Tuning a minibinder against a DUF1659 protein

The target is a DUF1659 domain-containing protein from Bacillaceae, possibly just one domain of it. The site combines a largely hydrophobic helix face with a neighboring strand and loop.

Target sequence: MAVAEKVNSRLSLVLDDGNDLMTGKALYKTKSFNNVKPEATSDQLYVIATAVAGLQERPLYNVERQDEYDITQE

Starting minibinder, 83 residues: SKRNLEKLQRNLVKMQIYLGGLNGEAAERLAELMLSVLSPSALKQIYEDFKRRFKALKGEDDDDEDEDEDDWDDIDWDELEDD

The predicted pose of the binder on its target:
Amino acid sequence: MAVAEKVNSRLSLVLDDGNDLMTGKALYKTKSFNNVKPEATSDQLYVIATAVAGLQERPLYNVERQDEYDITQE
Amino acid sequence: SKRNLEKLQRNLVKMQIYLGGLNGEAAERLAELMLSVLSPSALKQIYEDFKRRFKALKGEDDDDEDEDEDDWDDIDWDELEDD
Repeated sequence: MAVAEKVNSRLSLVLDDGNDLMTGKALYKTKSFNNVKPEATSDQLYVIATAVAGLQERPLYNVERQDEYDITQE
Repeated sequence: SKRNLEKLQRNLVKMQIYLGGLNGEAAERLAELMLSVLSPSALKQIYEDFKRRFKALKGEDDDDEDEDEDDWDDIDWDELEDD
């Protein structure tokens, strides 16, 4: 039976960077933190993201998480 | 070392109080959370951002002239990344 094991995580803050002066389209900037412990919960990461975003001059638009899994045969 | 991690934790708490407006208990819990789940490279990036914001704001708010600046300069990031 194959199983998946979460082995790493990345936390990304998507920040609102205003609008393109030529097109009017919304612009975003992403700030990412690698090698977050995979056992961190979404609640924990959101609290951290909110605190980190308070240091940025740009408003926080979204918080994203990307998980990496190993798939192994038991 | 243990002292290096304690110093990082204290500086994170101090920054969260001054920049984030948190009470001391909330700032301590947030600092512990950051230390528990973030890599040393992520912590360094956050810490340096805090430090720059704090120094910029301190020039605007001189009430903190008596603060001990030595606490801000002594984090050994190479030691934290050992492992």

All structures and binding outcomes here come from computer modelling, and none is measured. Each round mutates the parent, meaning the best design so far. Mutated residues belong to the binder, and the partners they touch belong to the target.

Round 1 makes L33I and D49I. Leu33, in the binder's second helix, lies against target Gln44, Val47 and Ile48, while Asp49, in the third, forms a salt bridge with Lys31. After these mutations the binder is predicted to bind tighter, and it becomes the parent. Ile33 keeps Gln44 and Ile48, and Ile49 trades the salt bridge for contact with Phe33 and Leu55. Covering those hydrophobic side chains may be worth more than an exposed ion pair, though either mutation could contribute.

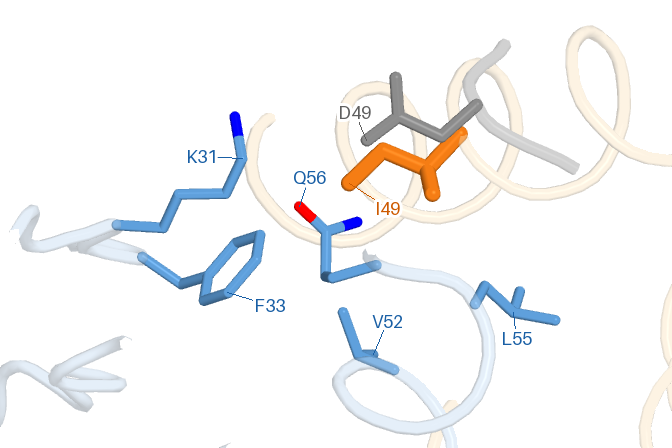
D49I near target Lys31, Phe33 and Leu55, with the old side chain gray, the new one orange and target residues blue. Each close-up shows one of several predicted models, with close polar atoms joined by dashes; the text follows the consensus of the predictions, so the two can differ.

Round 2 tries L19W and L38V. Leu19, in the first helix, touches target Leu55, and loop residue Leu38 touches Val36 and Ile48. Owing to this pair, the modelled complex weakens sharply. Trp19 still meets Leu55, but Val38 loses Val36 and only grazes Ile48. Valine is probably too short here, and the bulky tryptophan may add to the cost.

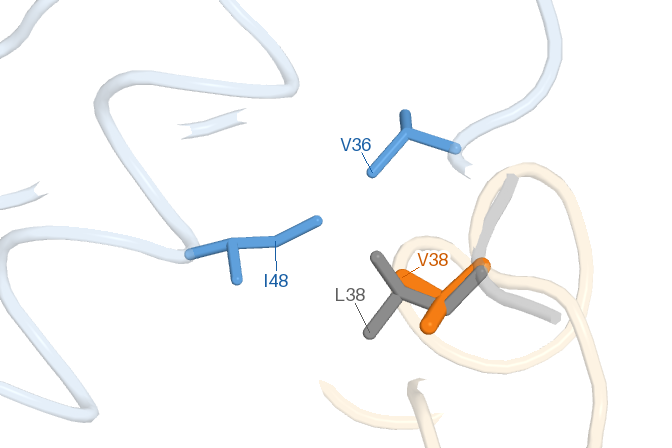
L38V with target Val36 and Ile48.

Round 3 brings V37E and Q45K. Val37 ends the second helix, touching target Ala40 and hydrogen bonding backbone to backbone with Lys37. Gln45, in the third helix, rests on Phe33. The predicted affinity trails the parent's. Those contacts survive, Glu37 reaches Gln44, and Lys45 bonds to the Ser32 backbone. The contacts don't explain the loss, though the new charges may be poorly placed.

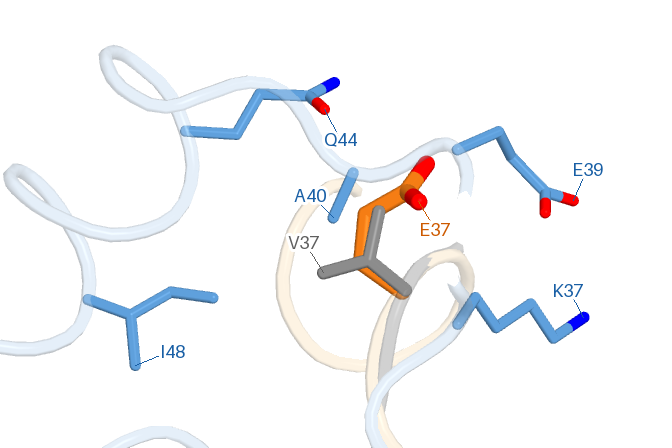
V37E beside target Lys37, Ala40 and Gln44.

Round 4 pairs V37W, at the same valine beside target Ala40, with S41Q, where the serine only brushes Asn34 and Asn35. The prediction marks this pair as affinity-reducing. Trp37 spreads over Lys37, Glu39, Ala40 and Gln44, hydrogen bonding to the last, while Gln41 hardly reaches Asn35. The binder's Ile49 loses Leu55, so the large ring may shift the fit.

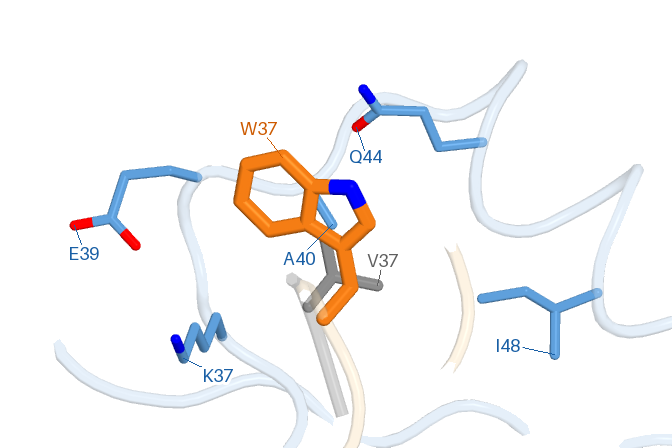
V37W among target Lys37, Glu39, Ala40 and Gln44.

Round 5 makes I49Y and R53I in the third helix. Ile49 sits on target Phe33 and Leu55, and Arg53 skims Leu55. With these, computed binding comes out much weaker than the parent's. Ile53 settles on Leu55, but Tyr49 leaves both its old partners for Lys31, Val52 and Gln56. Tyrosine plausibly cannot fit where isoleucine does.

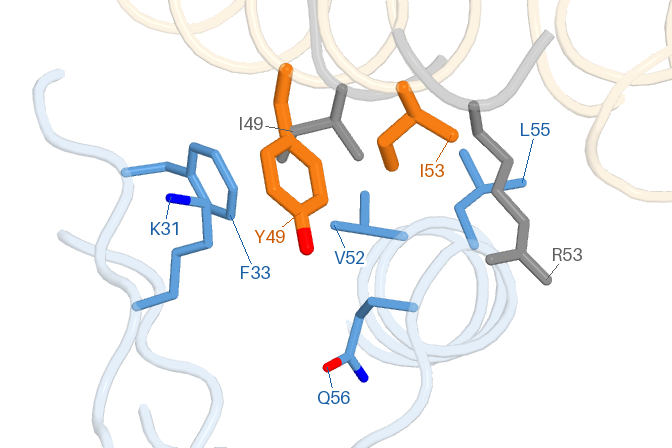
I49Y and R53I near target Lys31, Phe33, Val52, Leu55 and Gln56.

Round 6 combines L19F with V37W, replacing the residues on target Leu55 and Ala40 respectively. After both, the binder is expected to bind more loosely. Phe19 keeps Leu55, and Trp37 makes the same broad contacts as before. Tryptophan is common to both setbacks, which casts suspicion on it without clearing its partners.

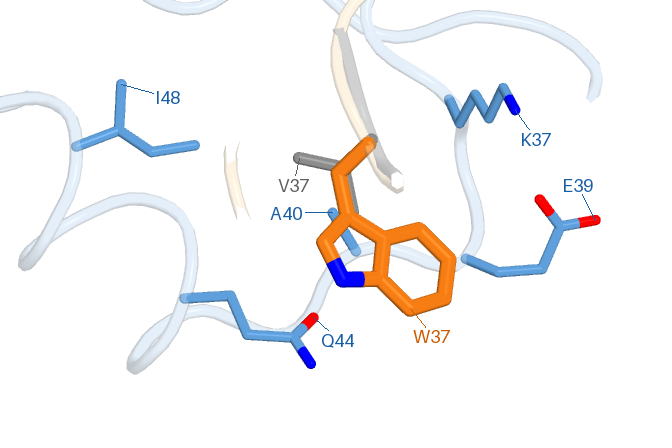
V37W with target Lys37, Glu39, Ala40 and Gln44.

Round 7 tests I33V and S39I. Ile33 contacts target Gln44 and Ile48, and loop residue Ser39 hydrogen bonds to the Asn35 backbone. Owing to these mutations, the complex is predicted to weaken. Val33 keeps both partners, while Ile39 touches Asn35 and Lys37 without hydrogen bonding. A branched side chain may keep the two loops from pairing.

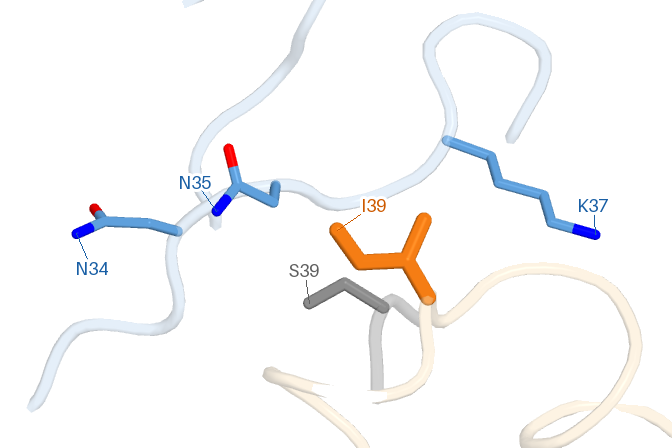
S39I beside target Asn34, Asn35 and Lys37.

Round 8 puts V37E with S41D. The valine sits on target Ala40, and the serine lies at the fringe of Asn34 and Asn35. Predicted affinity falls far below the parent's. Glu37 behaves as in round 3, and Asp41 has no lasting contact. The deeper drop hints that aspartate is costly here, perhaps because it adds more negative charge near the target loop bearing Glu39.

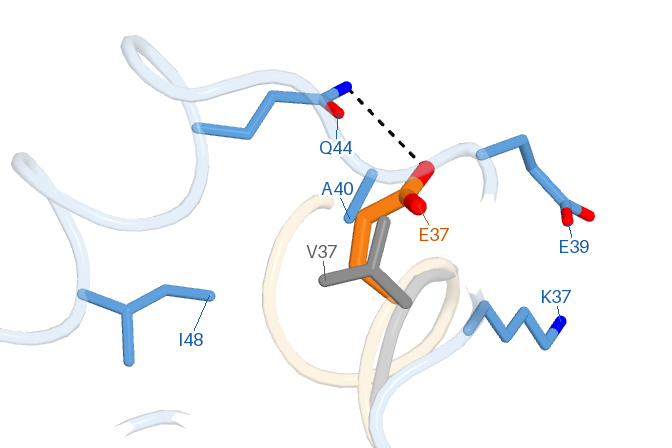
V37E near target Lys37, Glu39, Ala40 and Gln44.

Round 9 makes L30A and S36E in the second helix. Leu30 touches target Val47 and Ile48, and Ser36 has a backbone hydrogen bond to Lys37. The pair is predicted to be about affinity-neutral, so the parent stays. Ala30 barely reaches the target helix, the binder's Ile33 picks up Val47, and Glu36 keeps the bond. Position 30 seems not to need its bulk.

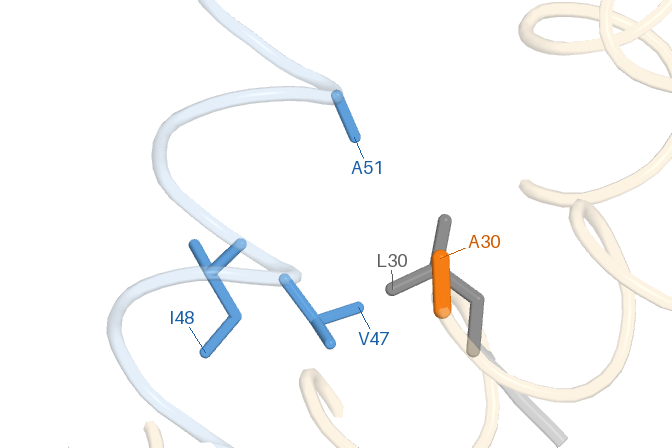
L30A facing target Val47, Ile48 and Ala51.

Round 10 tries S39G and F50Y. Ser39 hydrogen bonds to target Asn35, and Phe50, in the third helix, lies on Leu55. With these, predicted binding comes out stronger, giving a new parent. Gly39 retains the backbone-to-backbone bond, and Tyr50 stays on Leu55. Glycine may ease the turn, or tyrosine may suit a partly exposed edge, but the contacts don't settle it.

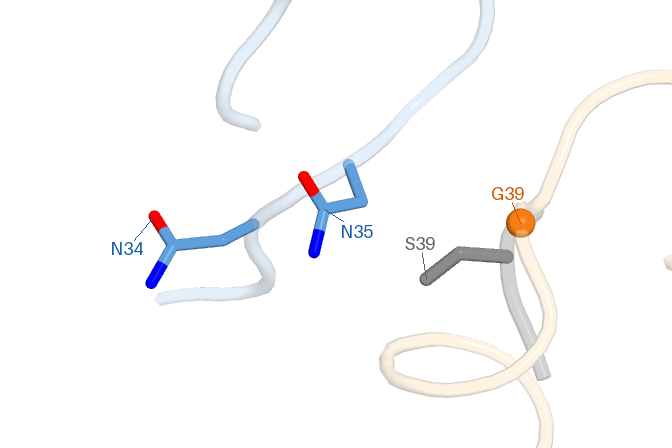
S39G beside target Asn34 and Asn35.

Round 11 brings I46Y and R53K. Ile46, in the third helix, rests on target Phe33 and Val52, while Arg53 now leans on Leu55 and bonds to its backbone. After these mutations the binder is predicted to bind far more loosely. Tyr46 loses Phe33, Lys53 loses the bond, and the binder's Leu19 comes off Leu55. An oversized ring at 46 may pry the surfaces apart.

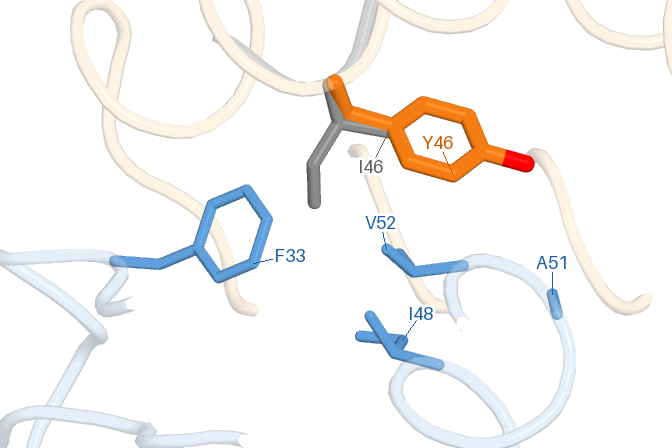
I46Y among target Phe33, Ile48, Ala51 and Val52.

Round 12 makes V37A and I46V, trimming the side chain on target Ala40 and the one on Phe33 and Val52. The modelled complex holds about as well as before, and the parent stands. Ala37 keeps its backbone bond to Lys37 and touches Gln44 in place of Ala40, while Val46 keeps both partners. Both positions seem to tolerate something smaller.

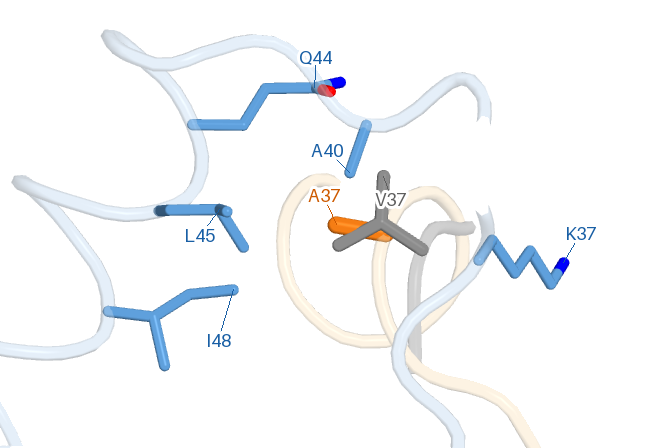
V37A near target Lys37, Ala40 and Gln44.

Round 13 tests V37L and R53Y. Val37 touches target Ala40, and Arg53 holds the Leu55 backbone. The expected affinity trails the parent's. Leu37 adds Gln44 as the binder's Ile33 loses it, and Tyr53 touches Leu55 without the hydrogen bond. Crowding at 37 or the missing bond could explain it.

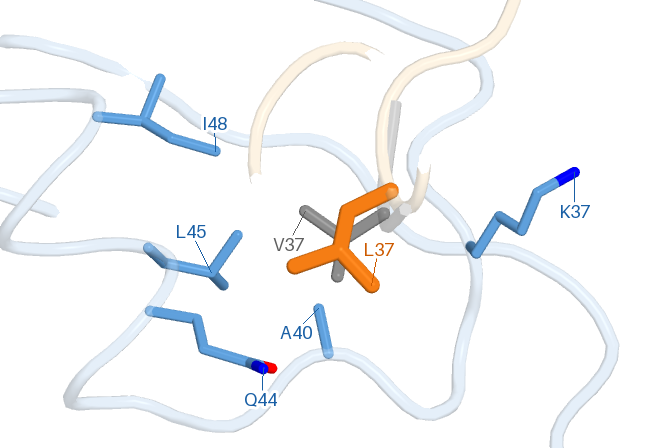
V37L with target Lys37, Ala40 and Gln44.

Round 14 pairs G20H with Q45E. Gly20, in the first helix, has no lasting target contact, while Gln45 rests on Phe33 and bonds to the Ser32 backbone. The prediction is affinity-enhancing, and this becomes the parent. His20 reaches Ala51 and Leu55, plausibly covering bare hydrophobic surface. Glu45 keeps only Phe33. Its charge might suit nearby target Lys31, but no salt bridge appears.

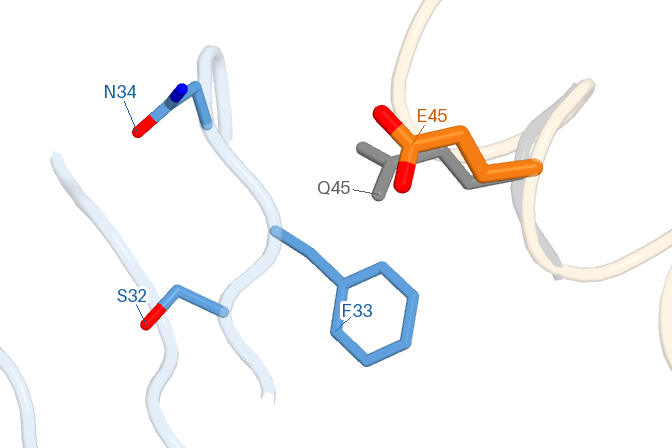
Q45E beside target Ser32, Phe33 and Asn34.

Round 15 makes S36D and D78E. Ser36 now only grazes target Lys37 and Gln44, and Asp78, near the binder's C-terminus, has no steady partner. With these, computed binding comes out about equal to the parent's, so neither is kept. Asp36 has a backbone bond to Lys37, which needs no particular side chain, and Glu78 stays out of contact.

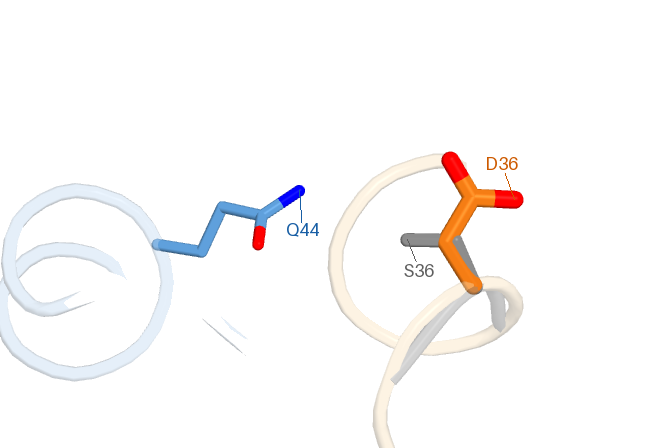
S36D near target Gln44.

Round 16 combines K2R, at a lysine outside the interface, with I46V, at the isoleucine on target Phe33 and Val52. After these, the binder is expected to bind about as before, and the parent is unchanged. Arg2 finds no partner and Val46 keeps both, supporting the idea that either branched residue fits.

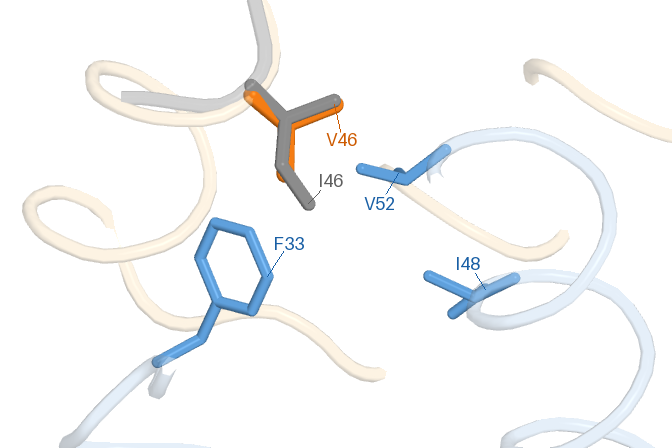
I46V with target Phe33, Ile48 and Val52.

Round 17 tries M34E and L35A in the second helix. Met34 lies on target Ile48, and Leu35 just skims Lys37. Owing to the pair, the predicted complex weakens. Glu34 still meets Ile48, and Ala35 remains marginal. The likely cost is pressing a carboxylate against a hydrophobic surface.

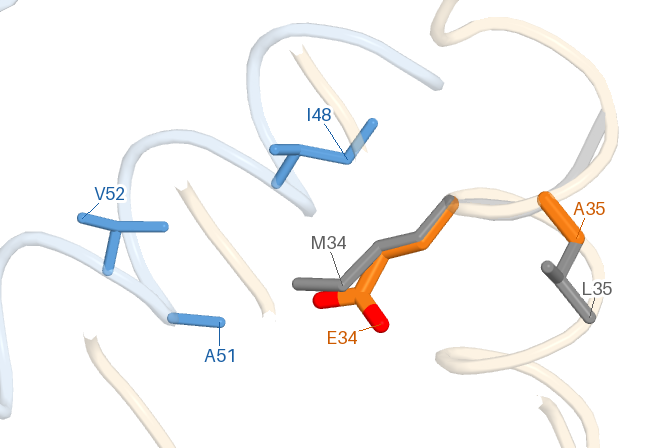
M34E and L35A with target Ile48, Ala51 and Val52.

Round 18 brings L30M and Y50R. Leu30 touches target Ala51, and Tyr50 covers Leu55. The computed affinity trails the parent's by a wide margin. Met30 adds Val47, but Arg50 has no steady contact. Elsewhere on the binder, His20 slips off Leu55 and Gly39 loses its bond to Asn35. Since position 30 accepts alanine, losing the aromatic ring is the likelier cause.

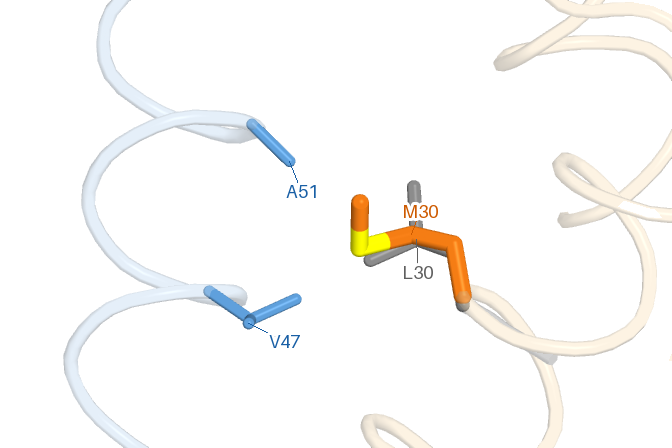
L30M facing target Val47 and Ala51.

Round 19 makes I33T and M34E, changing neighbors that both contact target Ile48, with Ile33 also on Gln44. Together they are predicted to be affinity-reducing. The contacts persist, but polar groups now face Ile48. That fits round 17, although neither round tests Glu34 alone.

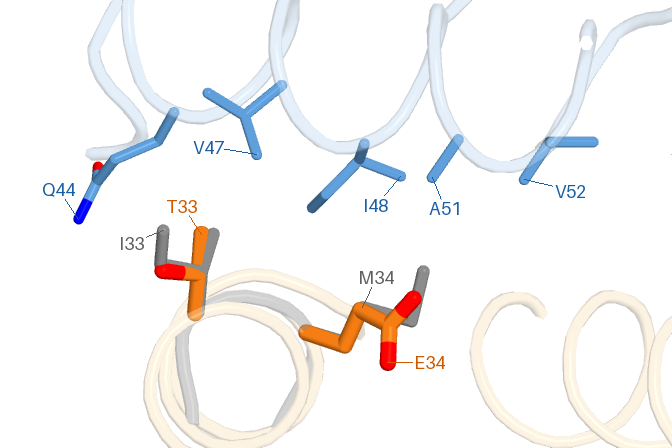
I33T and M34E against target Gln44, Val47 and Ile48.

The best design is therefore the one from round 14, carrying G20H, L33I, S39G, Q45E, D49I and F50Y. It has a confidently modelled interface and is predicted to bind far better than the start.

Final sequence: SKRNLEKLQRNLVKMQIYLHGLNGEAAERLAEIMLSVLGPSALKEIYEIYKRRFKALKGEDDDDEDEDEDDWDDIDWDELEDD

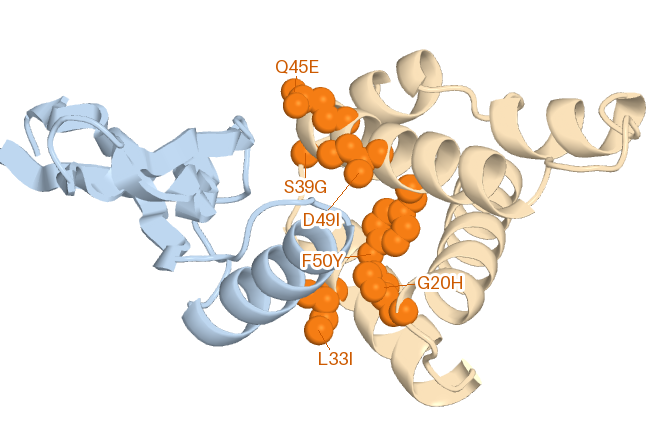
The final complex, with the target pale blue, the binder pale orange and side chains that differ from the start as orange spheres.

For this target, the predictions favor well-fitted hydrophobic cover, with the caveat that every mutation comes paired with another. Target Ile48 wants nonpolar partners at binder positions 33, 34 and 38, with leucine's reach at 38. Target Phe33 and Val52 suit isoleucine or valine at 46, and isoleucine at 49 spans Phe33 and Leu55. Around target Leu55, the favored set is leucine at 19, histidine at 20 and an aromatic ring at 50, with Arg53 retained. Target Asn35 and Lys37 are held through backbone hydrogen bonds, best served by small binder residues: glycine or serine at 39, and valine or alanine at 37. Binder positions 2, 30, 36 and 78 look forgiving.

The predictions argue against tyrosine at 46 or 49, aromatic rings at 19, anything larger than valine at 37, isoleucine at 39, aspartate at 41, and charge at 34 or 50. Extra contacts alone do not reliably improve predicted binding.